Client: My target is a polyketide cyclase from Streptomycetaceae, possibly just one domain of it: MWNHEVSAEGAVSVSAVWERYVDLATWPQWNPGTTKVELKGPFASGTEGVITNGYGEVPFTLTAVVDQQSFVMESPVNETVLLRTSCRVEAAGDGARITHRVELDGAGAEELGNQMGETLSKNLTDGVTTLSAAG

The starting nanobody is: QVQLQESGGGLVQPGGSLRLSCAASGFTFSGYVSSWVRQAPGEGREWVSSINESLRTIWYADSVKGRFTIARDNVKNTLYLLMDSLKSDDTAVYYCAKTLVLGNYPGEPYWGQGTQVTVSS

The predicted pose of the binder on its target:
């Protein structure tokens, strides 16, 4: 229902960006608000995990992983709204383009997205900017 | 026009108990994370406890685990912090906070005004 997408390009390799996605210890460095991420298995479709932020723990599931290319994760927001986050990297010139997208799906998603839109946009932009600048 | 209002602070002797309340109004969505956060004189804010309203999960900081209990009365839309076995280290202004947490994207919290808890040593 509600979505927002941002991109950044930089002189980074696709593999370097992918390694930061897969290395959960790096997530606090590029995923604002996150203090820790844990997975209960491999970085693969179906694996469940937990993100810790300053206000508690948030469960998520990796719902799609395409090696060296993209992943999707989903988290419940409340009883009716689901957050879907997609992160992808692709070759662009001598470097890469990094694209992060969030979708809110379910009853009340549009109102929630409108309320949170500036925060989501800033966090997504900070994330792709950080990943595209890392060499 | 959301509002949070804390009450129940005061002066207490070590080993004593207090119950803090945080009355909430104007919140129209479910799924907020409700939290207690404290700030001692000259210190930064320290997270104490949270409850996720929709997922019904509760967390405590190690420093208060076993002594403090977070609870919520859905009918009164009131958050509580039951504090037992109080120590001088618990002296602080206690704030309640509510924030929307969208997966890994916490929003800016709404804060109350705080209530002073003083544990005399």
């Amino acid at each position: 229902m509600w979505n927002h997408e941002v991109s950044a390009e930089g002189a980074v390799s696709v593999s370097a960006v992918w390694e930061r996605y897969v290395d959960l210890a790096t997530w606090p460095q590029w995923n604002p608000g996150t203090t820790k991420v844990e997975l209960k298995g491999p970085f693969a479709s179906g694996t469940e995990g937990v993100i810790t932020n300053g206000y508690g723990e948030v469960p998520f599931t990796l719902t799609a992983v395409v090696d060296q290319q993209s992943f999707v994760m989903e988290s419940p927001v409340n009883e009716t709204v689901l957050l879907r986050t997609s992160c992808r990297v692709e070759a662009a010139g001598d470097g890469a383009r990094i694209t992060h997208r969030v979708e809110l799906d379910g009853a009340g998603a549009e109102e929630l997205g409108n309320q949170m839109g500036e925060t989501l946009s800033k966090n997504l932009t900070d994330g792709v900017t950080t990943l595209s600048a890392a060499g | 026009q959301v509002q949070l209002q804390e009450s129940g602070g005061g002066l207490v002797q070590p080993g004593g108990s207090l119950r803090l309340s945080c009355a909430a109004s104007g919140f129209t969505f479910s799924g907020y994370v409700s939290s207690w956060v404290r700030q001692a004189p000259g210190e930064g804010r320290e997270w104490v406890s949270s409850i996720n309203e929709s997922l019904r999960t509760i967390w405590y900081a190690d420093s208060v685990k076993g002594r403090f209990t977070i609870a919520r009365d859905n009918v009164k839309n009131t958050l509580y912090l039951l504090m037992d076995s109080l120590k001088s280290d618990d002296t602080a202004v206690y704030y309640c906070a509510k924030t929307l947490v969208l997966g890994n994207y916490p929003g800016e919290p709404y804060w109350g005004q705080g209530t002073q808890v003083t544990v005399s040593s």

How does it sit?

Consultant: The structures, and every gain, loss or tie I describe, are computed estimates rather than measurements. Numbering runs sequentially along each chain, without an antibody scheme.

In the binder's CDR3, L100, L102 and Y105 lie against a largely hydrophobic surface that includes target L112, M116, L120 and L124, while binder N104 hydrogen-bonds to target N31. Binder V33, T99, V101, P106 and P109 surround Y55, on a target loop. CDR2 covers the target's Y55 to P59 stretch, and CDR1 meets target N78 and E111.

Client: What does S54→A + P106→I do?

Consultant: The calculation favors it, making this design the incumbent. In CDR2, alanine rests against target N78 as serine does. In CDR3, isoleucine keeps proline's contact with target Y55 and adds N53. Binder N104 also trades packing on target I51 for a hydrogen bond to the backbone of target P32. Replacing the rigid proline may let the loop settle better, though neither substitution is tested alone.

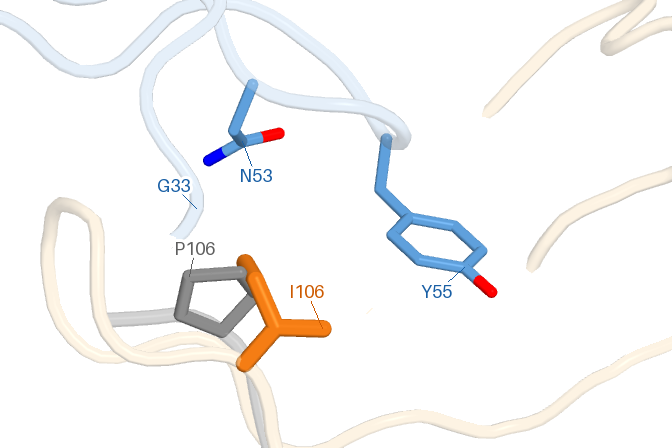
P106→I beside target G33, N53 and Y55, with the old side chain gray, the new one orange and target residues blue. In every panel, a dashed line is a polar contact in that particular model; only those that persist from model to model count as bonds in the text.

Client: And S50→F + Y105→F?

Consultant: This comes out ahead in the prediction, and both are carried forward. In CDR2, position 50 exchanges a hydrogen bond to the backbone of target Y55 for packing against that residue, and binder N52 now bonds to that backbone. In CDR3, F105 keeps target V102, L120 and N123 and adds L83 and L124 relative to the incumbent. Such a greasy site plausibly prefers a ring without a hydroxyl, but the credit belongs to the pair.

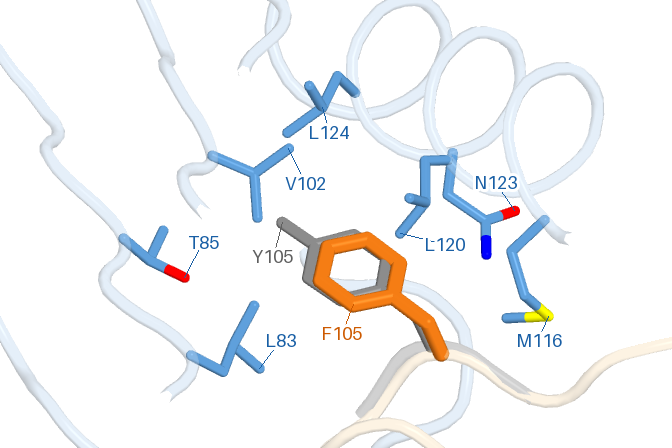
Y105→F among target L83, V102, L120, N123 and L124.

Client: What about S30→D?

Consultant: The predicted effect is neutral, so the incumbent stays. Serine and aspartate at this CDR1 position both just graze target N78, and the added charge finds no evident partner.

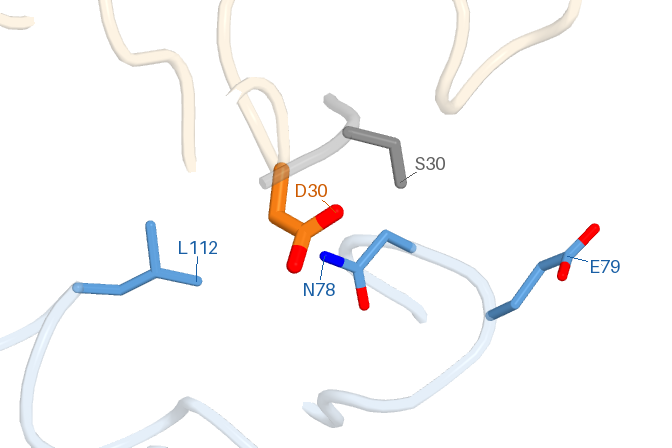
S30→D near target N78, E79 and L112.

Client: And S30→D + R56→G?

Consultant: The calculation has it level with the incumbent, and neither is kept. D30 makes no lasting contact, nor does CDR2 position 56 as arginine or glycine. Binder A54 picks up target N78, while binder N52 loses its hydrogen bond and L55 leaves target G56, with no clear net effect.

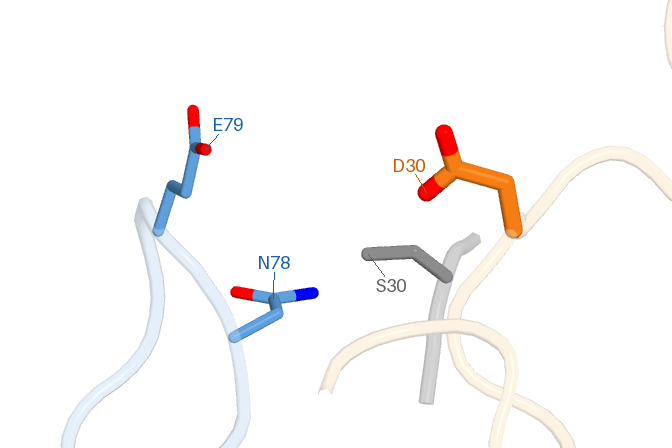
S30→D with target N78 and E79.

Client: What happens with G31→A?

Consultant: Its predicted effect is positive, and A31 joins the incumbent. Glycine at this CDR1 position has no stable contact, whereas alanine brushes target V77, N78 and L112. The methyl group may fill a small gap or steady the loop; contacts this light cannot settle which.

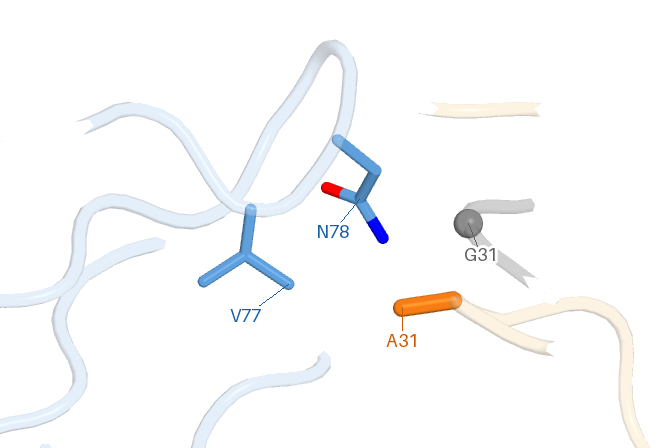
G31→A beside target V77 and N78.

Client: How does E53→Q + F105→Y fare?

Consultant: It is disfavored by the calculation. CDR2 position 53 stays off the target with either residue. Tyrosine at 105 retains most of phenylalanine's neighbors but loses target L124. That fits the idea that a hydroxyl is unwelcome there, although removing the charge at 53 could also matter.

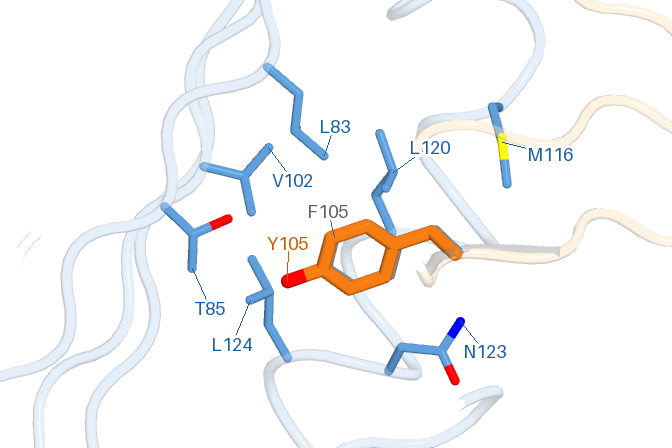
F105→Y among target L83, V102, L120, N123 and L124.

Client: What of A31→W + N104→L?

Consultant: That design comes out far behind in the prediction. Tryptophan presses against target V77, L112 and Q115, where alanine makes only light contact. Leucine at 104 reaches target I51, but gives up asparagine's hydrogen bonds to target N31 and the P32 backbone. The cost may lie in those lost bonds, in too much bulk at 31, or in both.

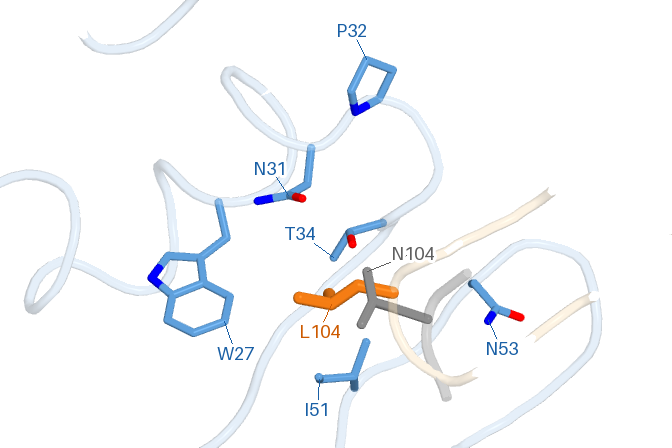
N104→L near target N31, P32 and I51.

Client: And A31→V + Y32→F?

Consultant: The predicted effect is negative. Valine lies against target N78 and L112, more closely than alanine. Next door, binder Y32 hydrogen-bonds to target Q115 in the incumbent, and phenylalanine, lacking the hydroxyl, loses contact. Binder N104 also swaps its bond to target P32 for packing on I51. The extra packing apparently fails to repay the lost polar contacts.

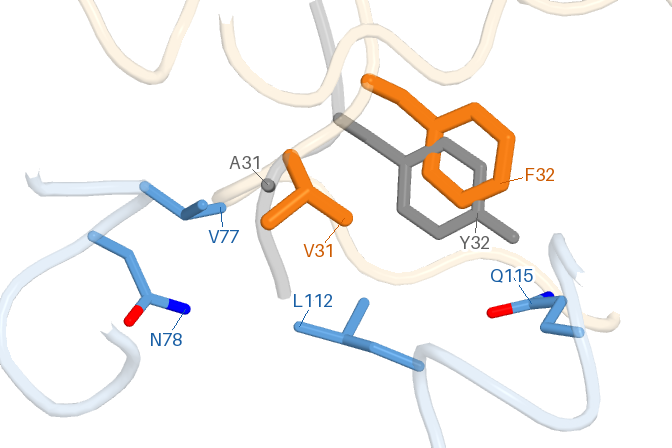
A31→V + Y32→F with target V77, N78, L112 and Q115.

Client: What does F50→S + G103→M give?

Consultant: The calculation strongly disfavors it. S50 loses the ring's packing on target Y55 without regaining serine's earlier hydrogen bond. In CDR3, G103 bonds through its backbone to target N53; methionine drops that bond here and enters a mostly hydrophobic pocket including target I51, F60, M73 and L83. The pose shifts, and the incumbent's salt bridge from binder R56 to target E79 goes. Filling the pocket does not seem to offset those losses.

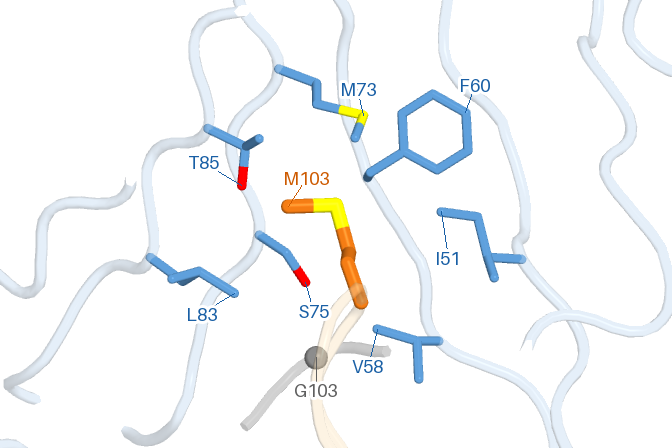
G103→M among target I51, V58, F60, M73, S75 and L83.

Client: How about Y32→L + G103→I?

Consultant: Its predicted effect is large and negative. Leucine cannot make tyrosine's hydrogen bond to target Q115. Isoleucine reaches the pocket at target I51, V58 and F60, but the backbone bond to target N53 disappears, as do the R56 salt bridge and binder N104's bond to target P32. A β-branched residue may distort this loop, though its share cannot be separated from that of L32.

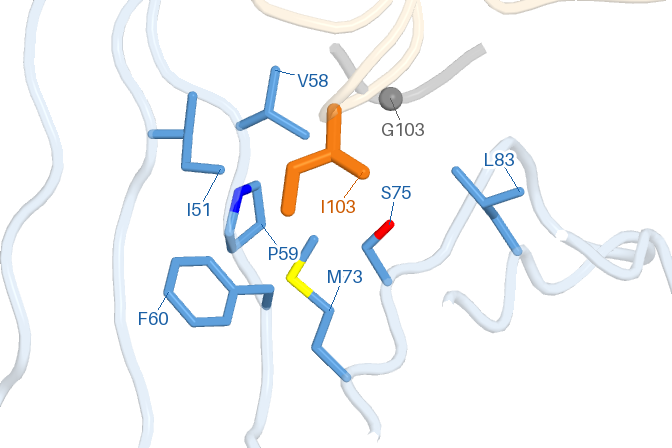
G103→I among target I51, V58, F60, S75 and L83.

Client: And T28→Y + L55→W?

Consultant: It ties in the prediction, leaving the incumbent in place. CDR1 position 28 has no settled contact either way. In CDR2, leucine lies along target G56, E57 and V58, whereas tryptophan turns to P76 and V77. Binder A54 gains target N78, but the binder's N52 hydrogen bond and R56 salt bridge go. It looks like an even exchange.

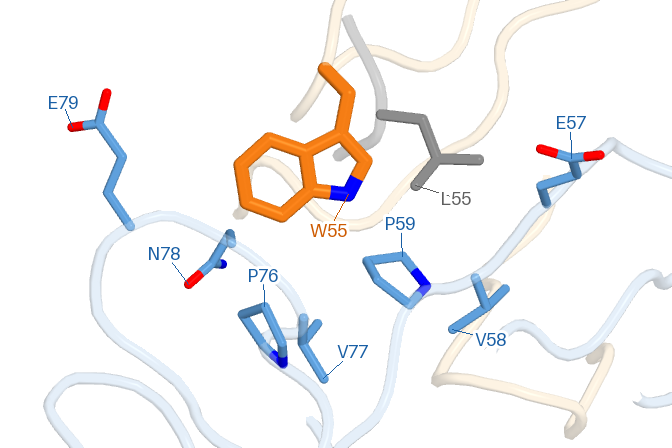
L55→W near target E57, V58, P76 and V77.

Client: What about V33→Y + F105→L?

Consultant: This falls far behind in the prediction. In CDR1, tyrosine touches target Y55 as valine does, and binder T99 gains a hydrogen bond to it, but binder N52 and L55 lose contacts. Leucine at 105 keeps target L83, V102 and L120 while losing N123 and L124. It may underfill the site, and the larger residue at 33 may crowd CDR2.

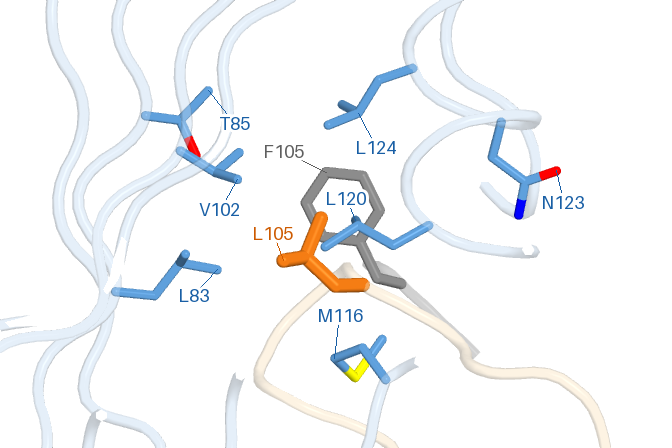
F105→L among target L83, V102, L120, N123 and L124.

Client: And V33→P + N52→V?

Consultant: It is heavily disfavored by the calculation. In the incumbent, V33 rests on target Y55 and N52 bonds to that residue's backbone. The new design has no reliable placement, so there are no contacts to explain the result. In general, proline can disrupt a backbone, and valine's side chain cannot hydrogen-bond.

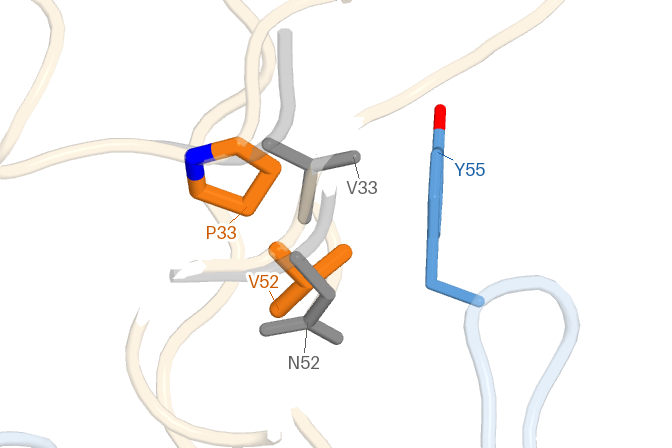
V33→P + N52→V with target Y55.

Client: How does T28→Q + V101→F do?

Consultant: It comes out behind in the prediction. Position 28 again stays clear of the target. In CDR3, phenylalanine keeps valine's contact with target Y55 and adds N53 and V58, while binder N104 loses its bond to target P32 and leans on I51. The bigger ring may disturb the loop's polar contacts.

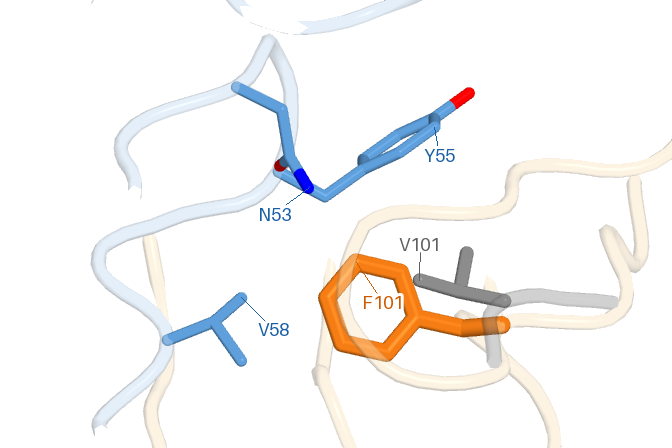
V101→F beside target N53, Y55 and V58.

Client: What about R56→G + G103→M?

Consultant: The predicted effect is about nil, so neither is adopted. Methionine occupies the pocket around target I51, F60 and M73, this time preserving the backbone bond to target N53. Glycine at 56 forfeits the salt bridge to target E79, and binder N52 and L55 lose contacts. The gains and losses may cancel.

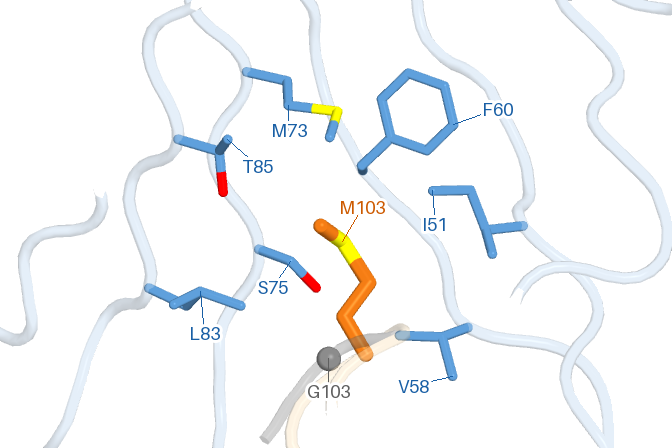
G103→M with target I51, V58, F60, M73, S75 and L83.

Client: And T99→W + N104→H?

Consultant: The calculation disfavors it by a wide margin. In CDR3, tryptophan adds target G54 to threonine's contact with Y55. Histidine reaches into the pocket and hydrogen-bonds to target S75 and T85, holding target N31 through its backbone but losing P32. The pose shifts, and binder Y32 and N52 lose their hydrogen bonds. The new contacts seem to come at the expense of the overall fit.

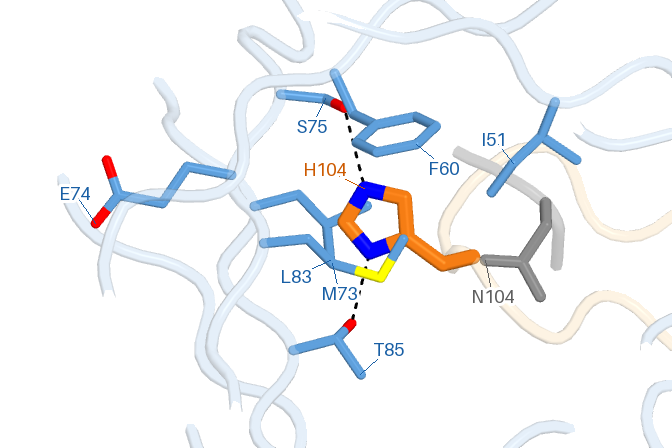
N104→H among target I51, M73, S75, L83 and T85.

Client: What does A54→W + G103→M do?

Consultant: It comes out ahead in the prediction and becomes the incumbent. Where alanine only skims target V77, tryptophan spreads over V77, N78 and E79. Methionine contacts target I51, F60, M73 and S75 while retaining the backbone bond to N53. Binder N52 loses its hydrogen bond, and L55 leaves target G56 and E57 and gains P59. Broader CDR2 packing may complement the filled pocket, but neither substitution is isolated.

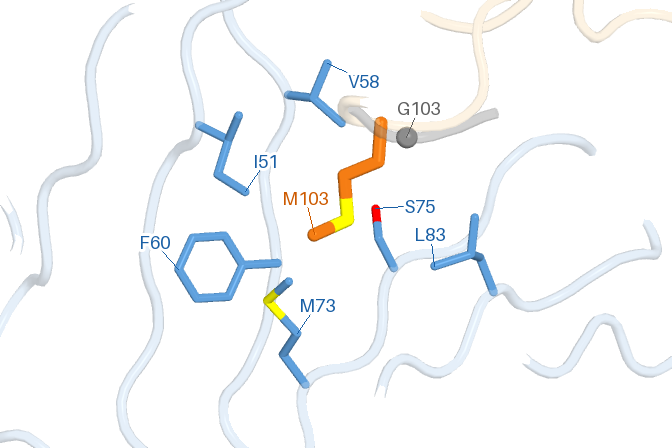
G103→M near target I51, F60, M73 and S75.

Client: Which design is best overall?

Consultant: That one, which is far ahead of the start in the prediction and has a confidently modelled interface. It carries G31→A + S50→F + S54→W + G103→M + Y105→F + P106→I: QVQLQESGGGLVQPGGSLRLSCAASGFTFSAYVSSWVRQAPGEGREWVSFINEWLRTIWYADSVKGRFTIARDNVKNTLYLLMDSLKSDDTAVYYCAKTLVLMNFIGEPYWGQGTQVTVSS

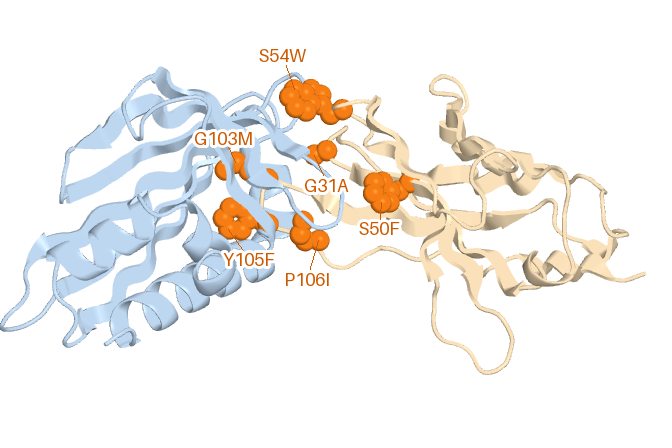
The final complex, with the target pale blue, the binder pale orange and side chains that differ from the start as orange spheres.

Client: So what does this target want from a binder?

Consultant: The predictions favor a hydrophobic CDR3, with L100 and L102 against target L112 and M116, and phenylalanine at 105 beside target L120 and L124. They favor enclosing target Y55 with binder V33, F50, T99, V101 and I106. Near the target's V77 to E79 loop, they favor alanine at 31, the only gain shown by a lone substitution. Tryptophan at 54 is favored together with a flexible methionine at 103, which enters the pocket at target I51 and F60.

The favored design also keeps polar anchors: binder Y32 to target Q115, binder N104 to target N31 and P32, and the backbone of binder 103 to target N53. On the evidence of paired substitutions, the predictions argue against replacing Y32 or N104, against tyrosine or leucine at 105, serine at 50, isoleucine at 103 or proline at 33, and against more bulk at 31, 33, 99 or 101. Extra packing that costs one of those anchors consistently comes out behind.